Mutating a minibinder against a lipocalin-like protein

The target is a lipocalin-like domain-containing protein from Sphingobacteriaceae.

Target sequence: MKTFTFKNWMFLCLGIMVVGLGACSKETVDNMGRDTALNIIRTGTWESWTKTVAGSSNPDLNVTVQILEEGETLNFDKDGAWHKKNDGTAQSHTYHMPTSKSMVFDGVEYQIKESIVGGVSTLTLTHIEGAVTTTMVFKRKR

Starting minibinder sequence: EPPLVDIENIPFEEAERILAERGINLRAAAEALPVPPSETSSRWVRQRGRAFRITFYPGGRVAVRPEDLRRARRLRQ

Predicted complex (target, then binder):
Amino acid sequence: MKTFTFKNWMFLCLGIMVVGLGACSKETVDNMGRDTALNIIRTGTWESWTKTVAGSSNPDLNVTVQILEEGETLNFDKDGAWHKKNDGTAQSHTYHMPTSKSMVFDGVEYQIKESIVGGVSTLTLTHIEGAVTTTMVFKRKR
Amino acid sequence: EPPLVDIENIPFEEAERILAERGINLRAAAEALPVPPSETSSRWVRQRGRAFRITFYPGGRVAVRPEDLRRARRLRQ
């Protein structure tokens, strides 16, 4: 005959509750939000990409770079972010989204300023390391 | 502030020395670019209120062209 103590029964119930809560997933909801944001970002053409470094104690490093020249574009797809240059060549950049609110772009993790749940005209990526803020702004073709 | 000069396709280290005399830190500007400078590419850069266009060529060579900010018909940076 098997007997349960209150102590063993309580641990069994807690184990079941913990497993049940873990299976209801914050991760699943965030993955749906991430996939939505990816689809929106991957739709259409970006015509502007500017990078600003600010807050460095070396003022020479506090620069603004216009990465797309006039006439150049950026397109996101499943294989990369593609910078189409005026000379007819393309350069790839790597990216992925760990969450619906973040993007790793060329190996650096940025926070996304916008809530990407529908059409967006501007994508703003921010990375902060110490006093230094790096900001990338992408704008749609108008 | 000393005027910038046109630099036409010389080794990066030589351009760095020339521009340092004119108050531009070319290496710092190049390090802000998201792409290694081993491919031919051109970018507009602003550093400490001065605008210039850097072109990188294969073999570690560069060109630098200052922009005259008073001309409204130049690149907008």

All structures and outcomes here are computed predictions, untested by experiment.

True or false: S42R with Q77S weakens the binder? Its S42 only grazes the target's E69, and its Q77 has no lasting target contact. True, predicted binding is weaker, and the starting design remains the incumbent, the best so far. The variant cannot be placed reliably on the target, and the sparse original contacts do not explain the loss.

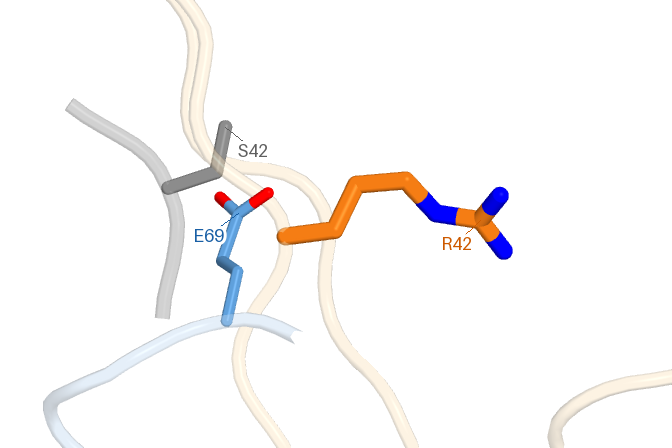
S42R near target E69, with the old side chain gray, the new one orange and the target blue. Throughout, dashed lines are the polar contacts of just the one model drawn; a bond that most other predictions lack is treated as absent in the text.

Would A28N be preferred over the incumbent? The binder's A28, in its second helix, rests against the target's D60 and L61. No, the incumbent is predicted to bind better. The variant's position is uncertain, but asparagine may be too large or polar here, and it suits helices less well than alanine.

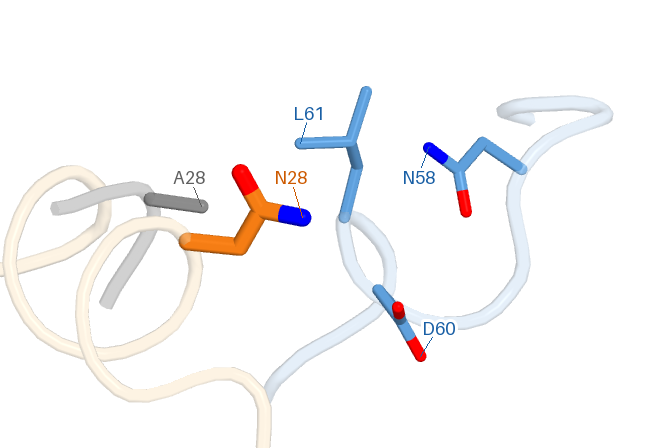
A28N beside target N58, D60 and L61.

How do V45N and Q47N together affect recognition? In the binder's first strand, V45 touches target V65, while Q47 lies against target D60 and V63 and hydrogen-bonds to the D60 backbone. Predicted recognition suffers badly, and no dependable binding arrangement emerges. One asparagine probably spoils a hydrophobic contact and the other may be too short for the hydrogen bond, though their effects cannot be separated.

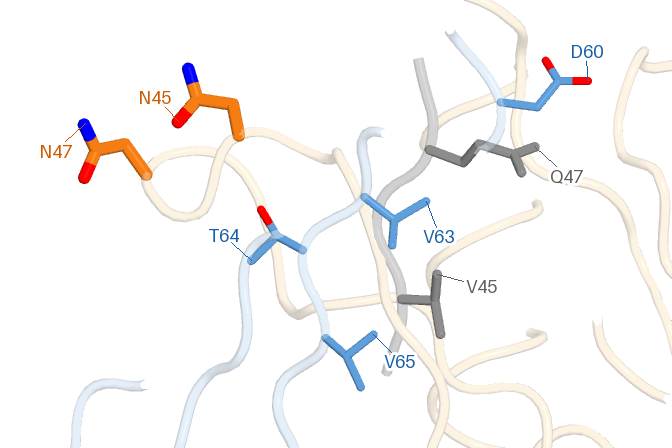
V45N and Q47N laid onto the incumbent's pose, with target D60, V63, T64 and V65.

True or false: E39H with Q47M makes a weaker binder? The binder's loop residue E39 forms a salt bridge with target K85, and its Q47 bonds to the target's D60 backbone. True, modelled binding weakens, leaving the new contacts uncertain. Histidine lacks the negative charge and methionine cannot donate the hydrogen bond, so either could be responsible.

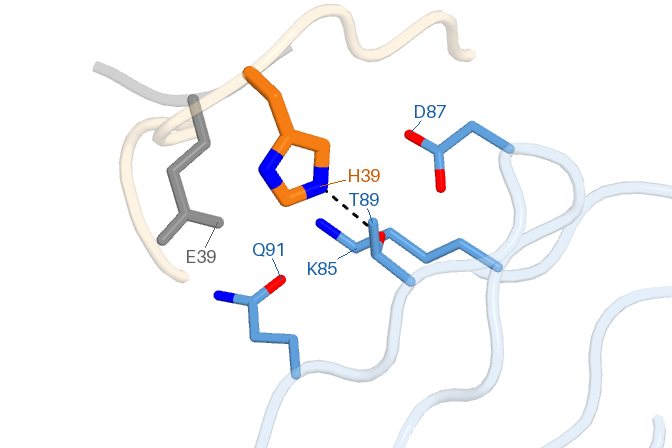
E39H with target K85, D87, T89 and Q91.

Would A28E with E39W be preferred? These mutations replace the alanine against target D60 and L61 and the glutamate paired with target K85. No, the incumbent is expected to bind far better. The variant has no clear placement. Plausibly, the new glutamate repels target D60 while tryptophan gives up the salt bridge.

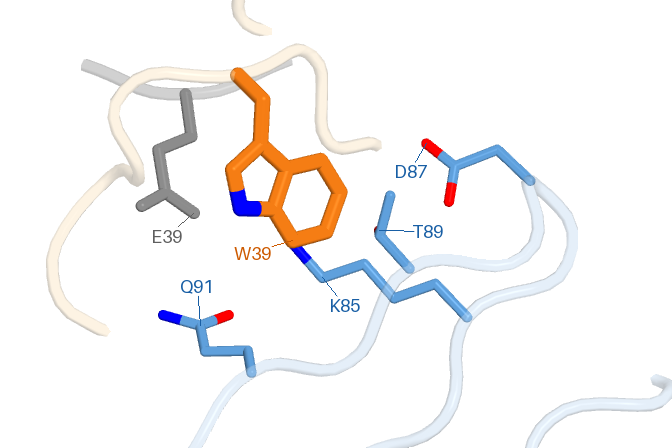
E39W laid onto the incumbent's pose, with target K85, D87, T89 and Q91.

What does W44V do to recognition? The binder's W44, in the first strand, leans on target Q66 and pairs with it backbone to backbone. Predicted recognition is essentially unchanged, so the incumbent stays. Valine loses the packing but keeps the hydrogen bond, and the binder's V45 gains contact with target V63. The backbone pairing seems to matter more here than the large ring.

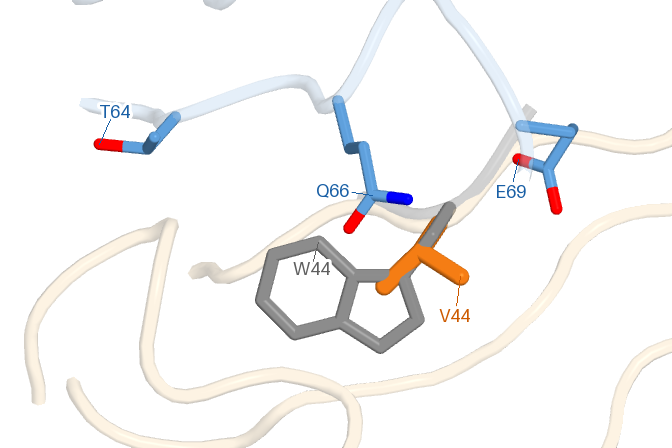
W44V with target T64, Q66 and E69.

True or false: L33A with S42Y weakens binding? The binder's loop residue L33 touches target V65, and its S42 skims target E69. False, predicted binding strengthens, and both mutations enter the incumbent. A33 contacts target V65 and I67, the binder's P34 loses its contact with I67, and Y42 settles against target E69. A smaller side chain may let the loop sit closer to the hydrophobic patch, but this trial cannot credit either mutation alone.

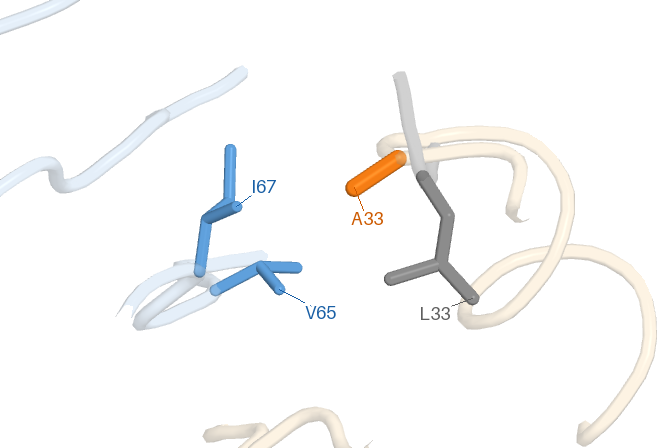
L33A beside target V65 and I67.

Would P36R with R46T be preferred over this new incumbent? The binder's loop residue P36 touches target Q91, and its first-strand R46 shares a backbone hydrogen bond with target T64. No, the incumbent is predicted to bind much better. The variant finds no convincing fit. Removing proline may loosen the loop, or threonine may disturb the strand pairing.

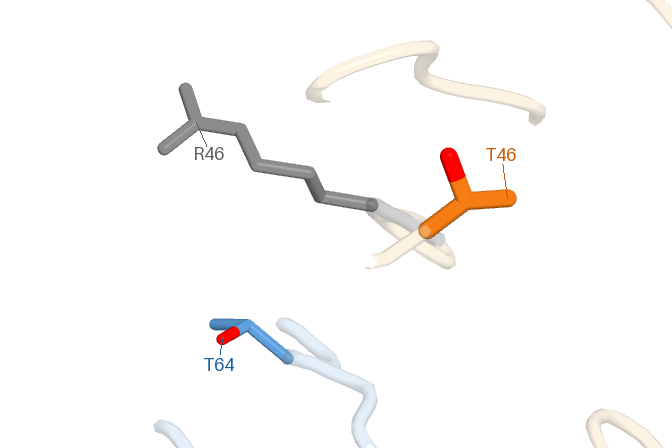
R46T laid onto the incumbent's pose, with target T64.

How does R46I alone affect recognition? The binder's arginine meets target T64 through its backbone. Modelled recognition falls sharply, with no trustworthy bound arrangement. Isoleucine could in principle make the same backbone bond, so that contact does not explain the result.

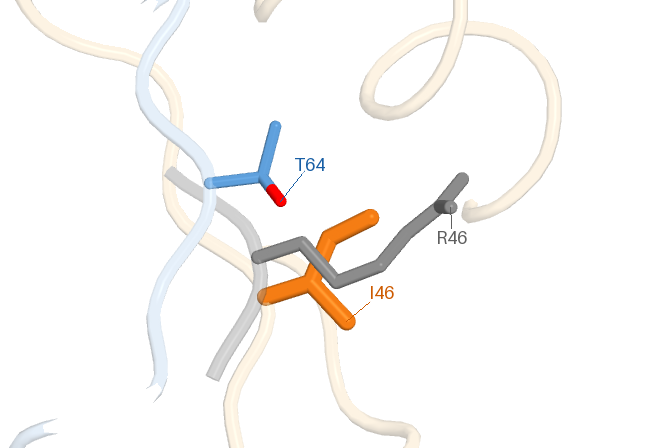
R46I laid onto the incumbent's pose, with target T64.

True or false: R76L makes a weaker binder? R76, in the binder's tail, only brushes target Q66. False, predicted binding barely shifts, and the incumbent keeps its arginine. Leucine does nestle against Q66, but extra packing on this polar residue apparently adds little.

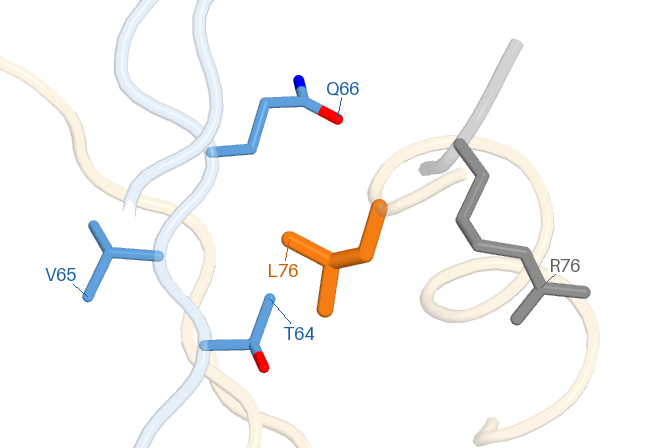
R76L with target T64, V65 and Q66.

Would S41D be preferred? The binder's S41, in the first strand, hydrogen-bonds to target K85. Yes, the variant is predicted to bind better and becomes the incumbent. D41 lies against K85 and forms a salt bridge with it, while the binder's R48 gains packing against target D60. Attraction to the lysine probably outweighs repulsion from the target's nearby E72.

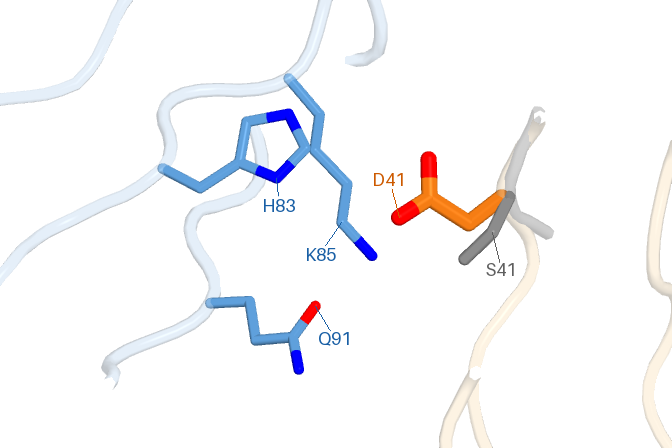
S41D with target H83, K85 and Q91.

What happens to recognition with A28N and Y42K? The binder's A28 touches target D60 and L61, and its Y42 touches target E69. Predicted recognition suffers greatly. N28 retains only L61, while K42 still meets E69. The binder's R48 loses its packing against target D60, although its E39 gains contact with target Q91. Disruption around D60 would fit the earlier setback with A28N alone, but lysine may contribute too.

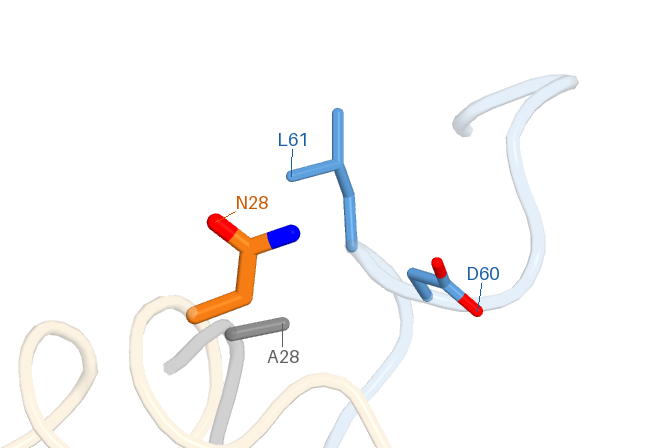
A28N beside target D60 and L61.

True or false: R46I weakens the binder now that it carries D41? Its R46 still pairs with the backbone of target T64. True, computed binding is again far weaker, and the variant cannot be positioned with confidence. The added salt bridge does not appear to compensate for this mutation.

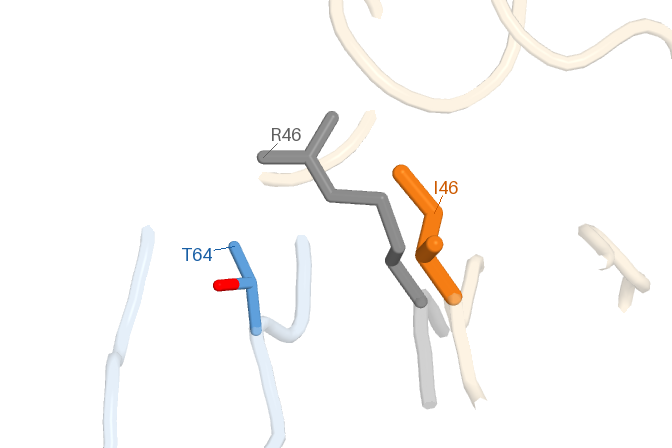
R46I overlaid on the incumbent's pose, beside target T64.

Would R46F be preferred? It puts an aromatic ring on the binder residue whose backbone bonds to target T64. No, the incumbent is predicted to bind far better. With the variant's placement unresolved, the cause is unclear, but phenylalanine lacks the branching next to the backbone that threonine and isoleucine share, so that shape is unlikely to be the whole problem.

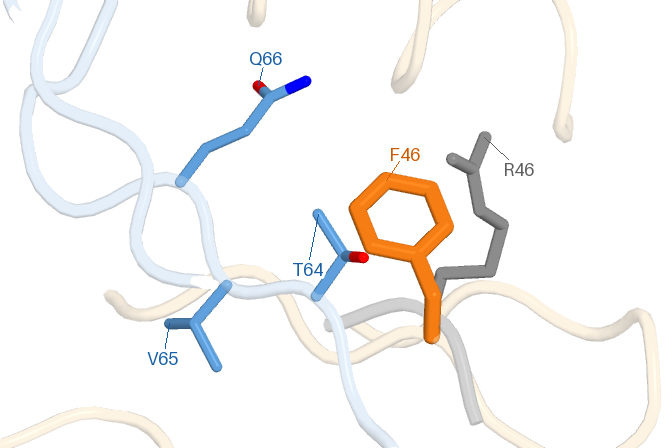
R46F laid onto the incumbent's pose, with target T64, V65 and Q66.

How do R46Y and Q47M change recognition? The binder's R46 pairs with target T64, while its Q47 touches target D60 and V63 and bonds to the D60 backbone. Predicted recognition suffers. Y46 preserves the backbone pairing, but M47 keeps only V63, and the binder's N25 loses its hydrogen bond to target D60. A looser hold on D60 is a plausible cause, though losing the arginine may also matter.

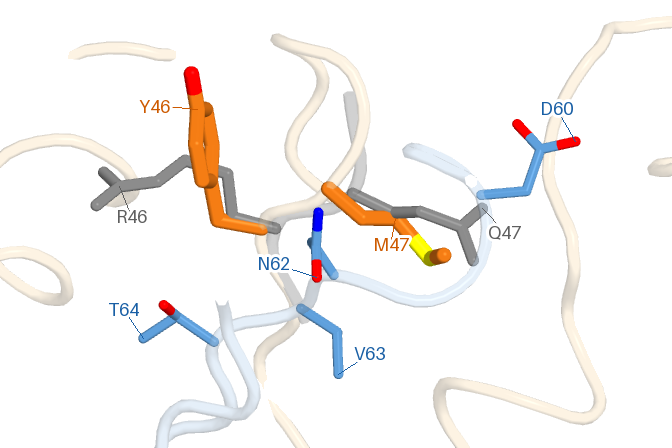
R46Y and Q47M with target D60, N62, V63 and T64.

True or false: Y42S weakens binding? It restores the binder's original serine where tyrosine rests against target E69. False, predicted binding is stronger, and this variant becomes the incumbent. Serine still contacts E69, while the binder's A28 loses touch with target L61. These contacts do not explain the gain, but it suggests that L33A drove the earlier joint improvement.

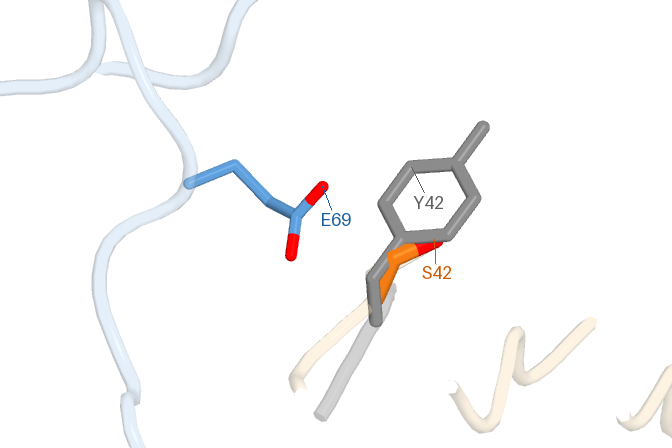
Y42S beside target E69.

Would E39N with R53M be preferred? The binder's E39 forms a salt bridge with target K85, and its second-strand R53 forms another with target E69. No, the incumbent is expected to bind better. Both neutral replacements hardly reach their partners, so the lost charge pairing is the likely cost, although each bridge's share is unknown.

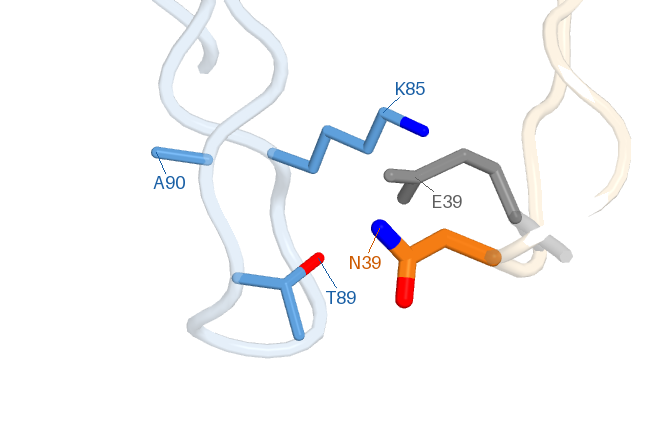
E39N with target K85, T89 and A90.

The best design overall carries L33A and S41D, with serine back at position 42, and is predicted to bind far better than the start.

Its sequence: EPPLVDIENIPFEEAERILAERGINLRAAAEAAPVPPSETDSRWVRQRGRAFRITFYPGGRVAVRPEDLRRARRLRQ

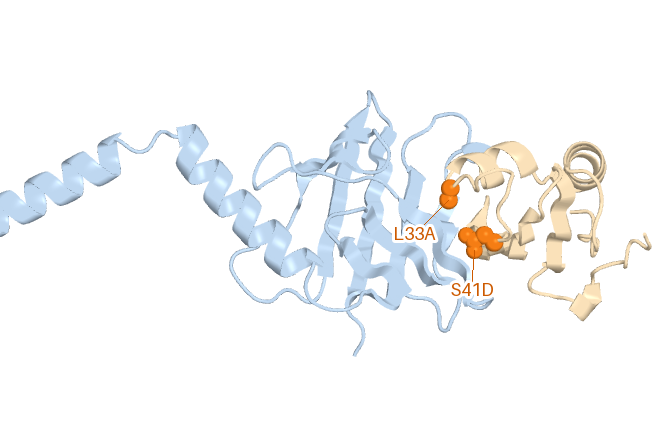
The final complex, with the target pale blue, the binder pale orange and the side chains changed by L33A and S41D as orange spheres.

The predictions favor a binder strand that pairs with the target's backbone, joining binder positions 44 and 46 to target Q66 and T64. Position 44 accepts tryptophan or valine. Position 46 does best as arginine, for reasons the contacts leave open. Alongside, the target's V65 is covered by the binder's small hydrophobic V45 and A33, with A33 also reaching target I67.

Around target D60, the predictions favor the binder's hydrogen-bonding N25 and Q47, a small A28 and a positive R48. Near target K85, they favor acidic residues at binder positions 39 and 41, although in the final model only E39 makes a salt bridge and D41 simply packs against the lysine. Facing target E69, the preferred binder has serine at 42 and arginine at 53.

The clearest things to avoid in the binder are asparagine at 28 and isoleucine or phenylalanine at 46, each of which lowers predicted binding on its own. Replacing its P36, E39, V45, Q47 or R53, or putting an acid at 28 or a positive charge at 42, also looks unfavorable, though that evidence comes only from paired mutations.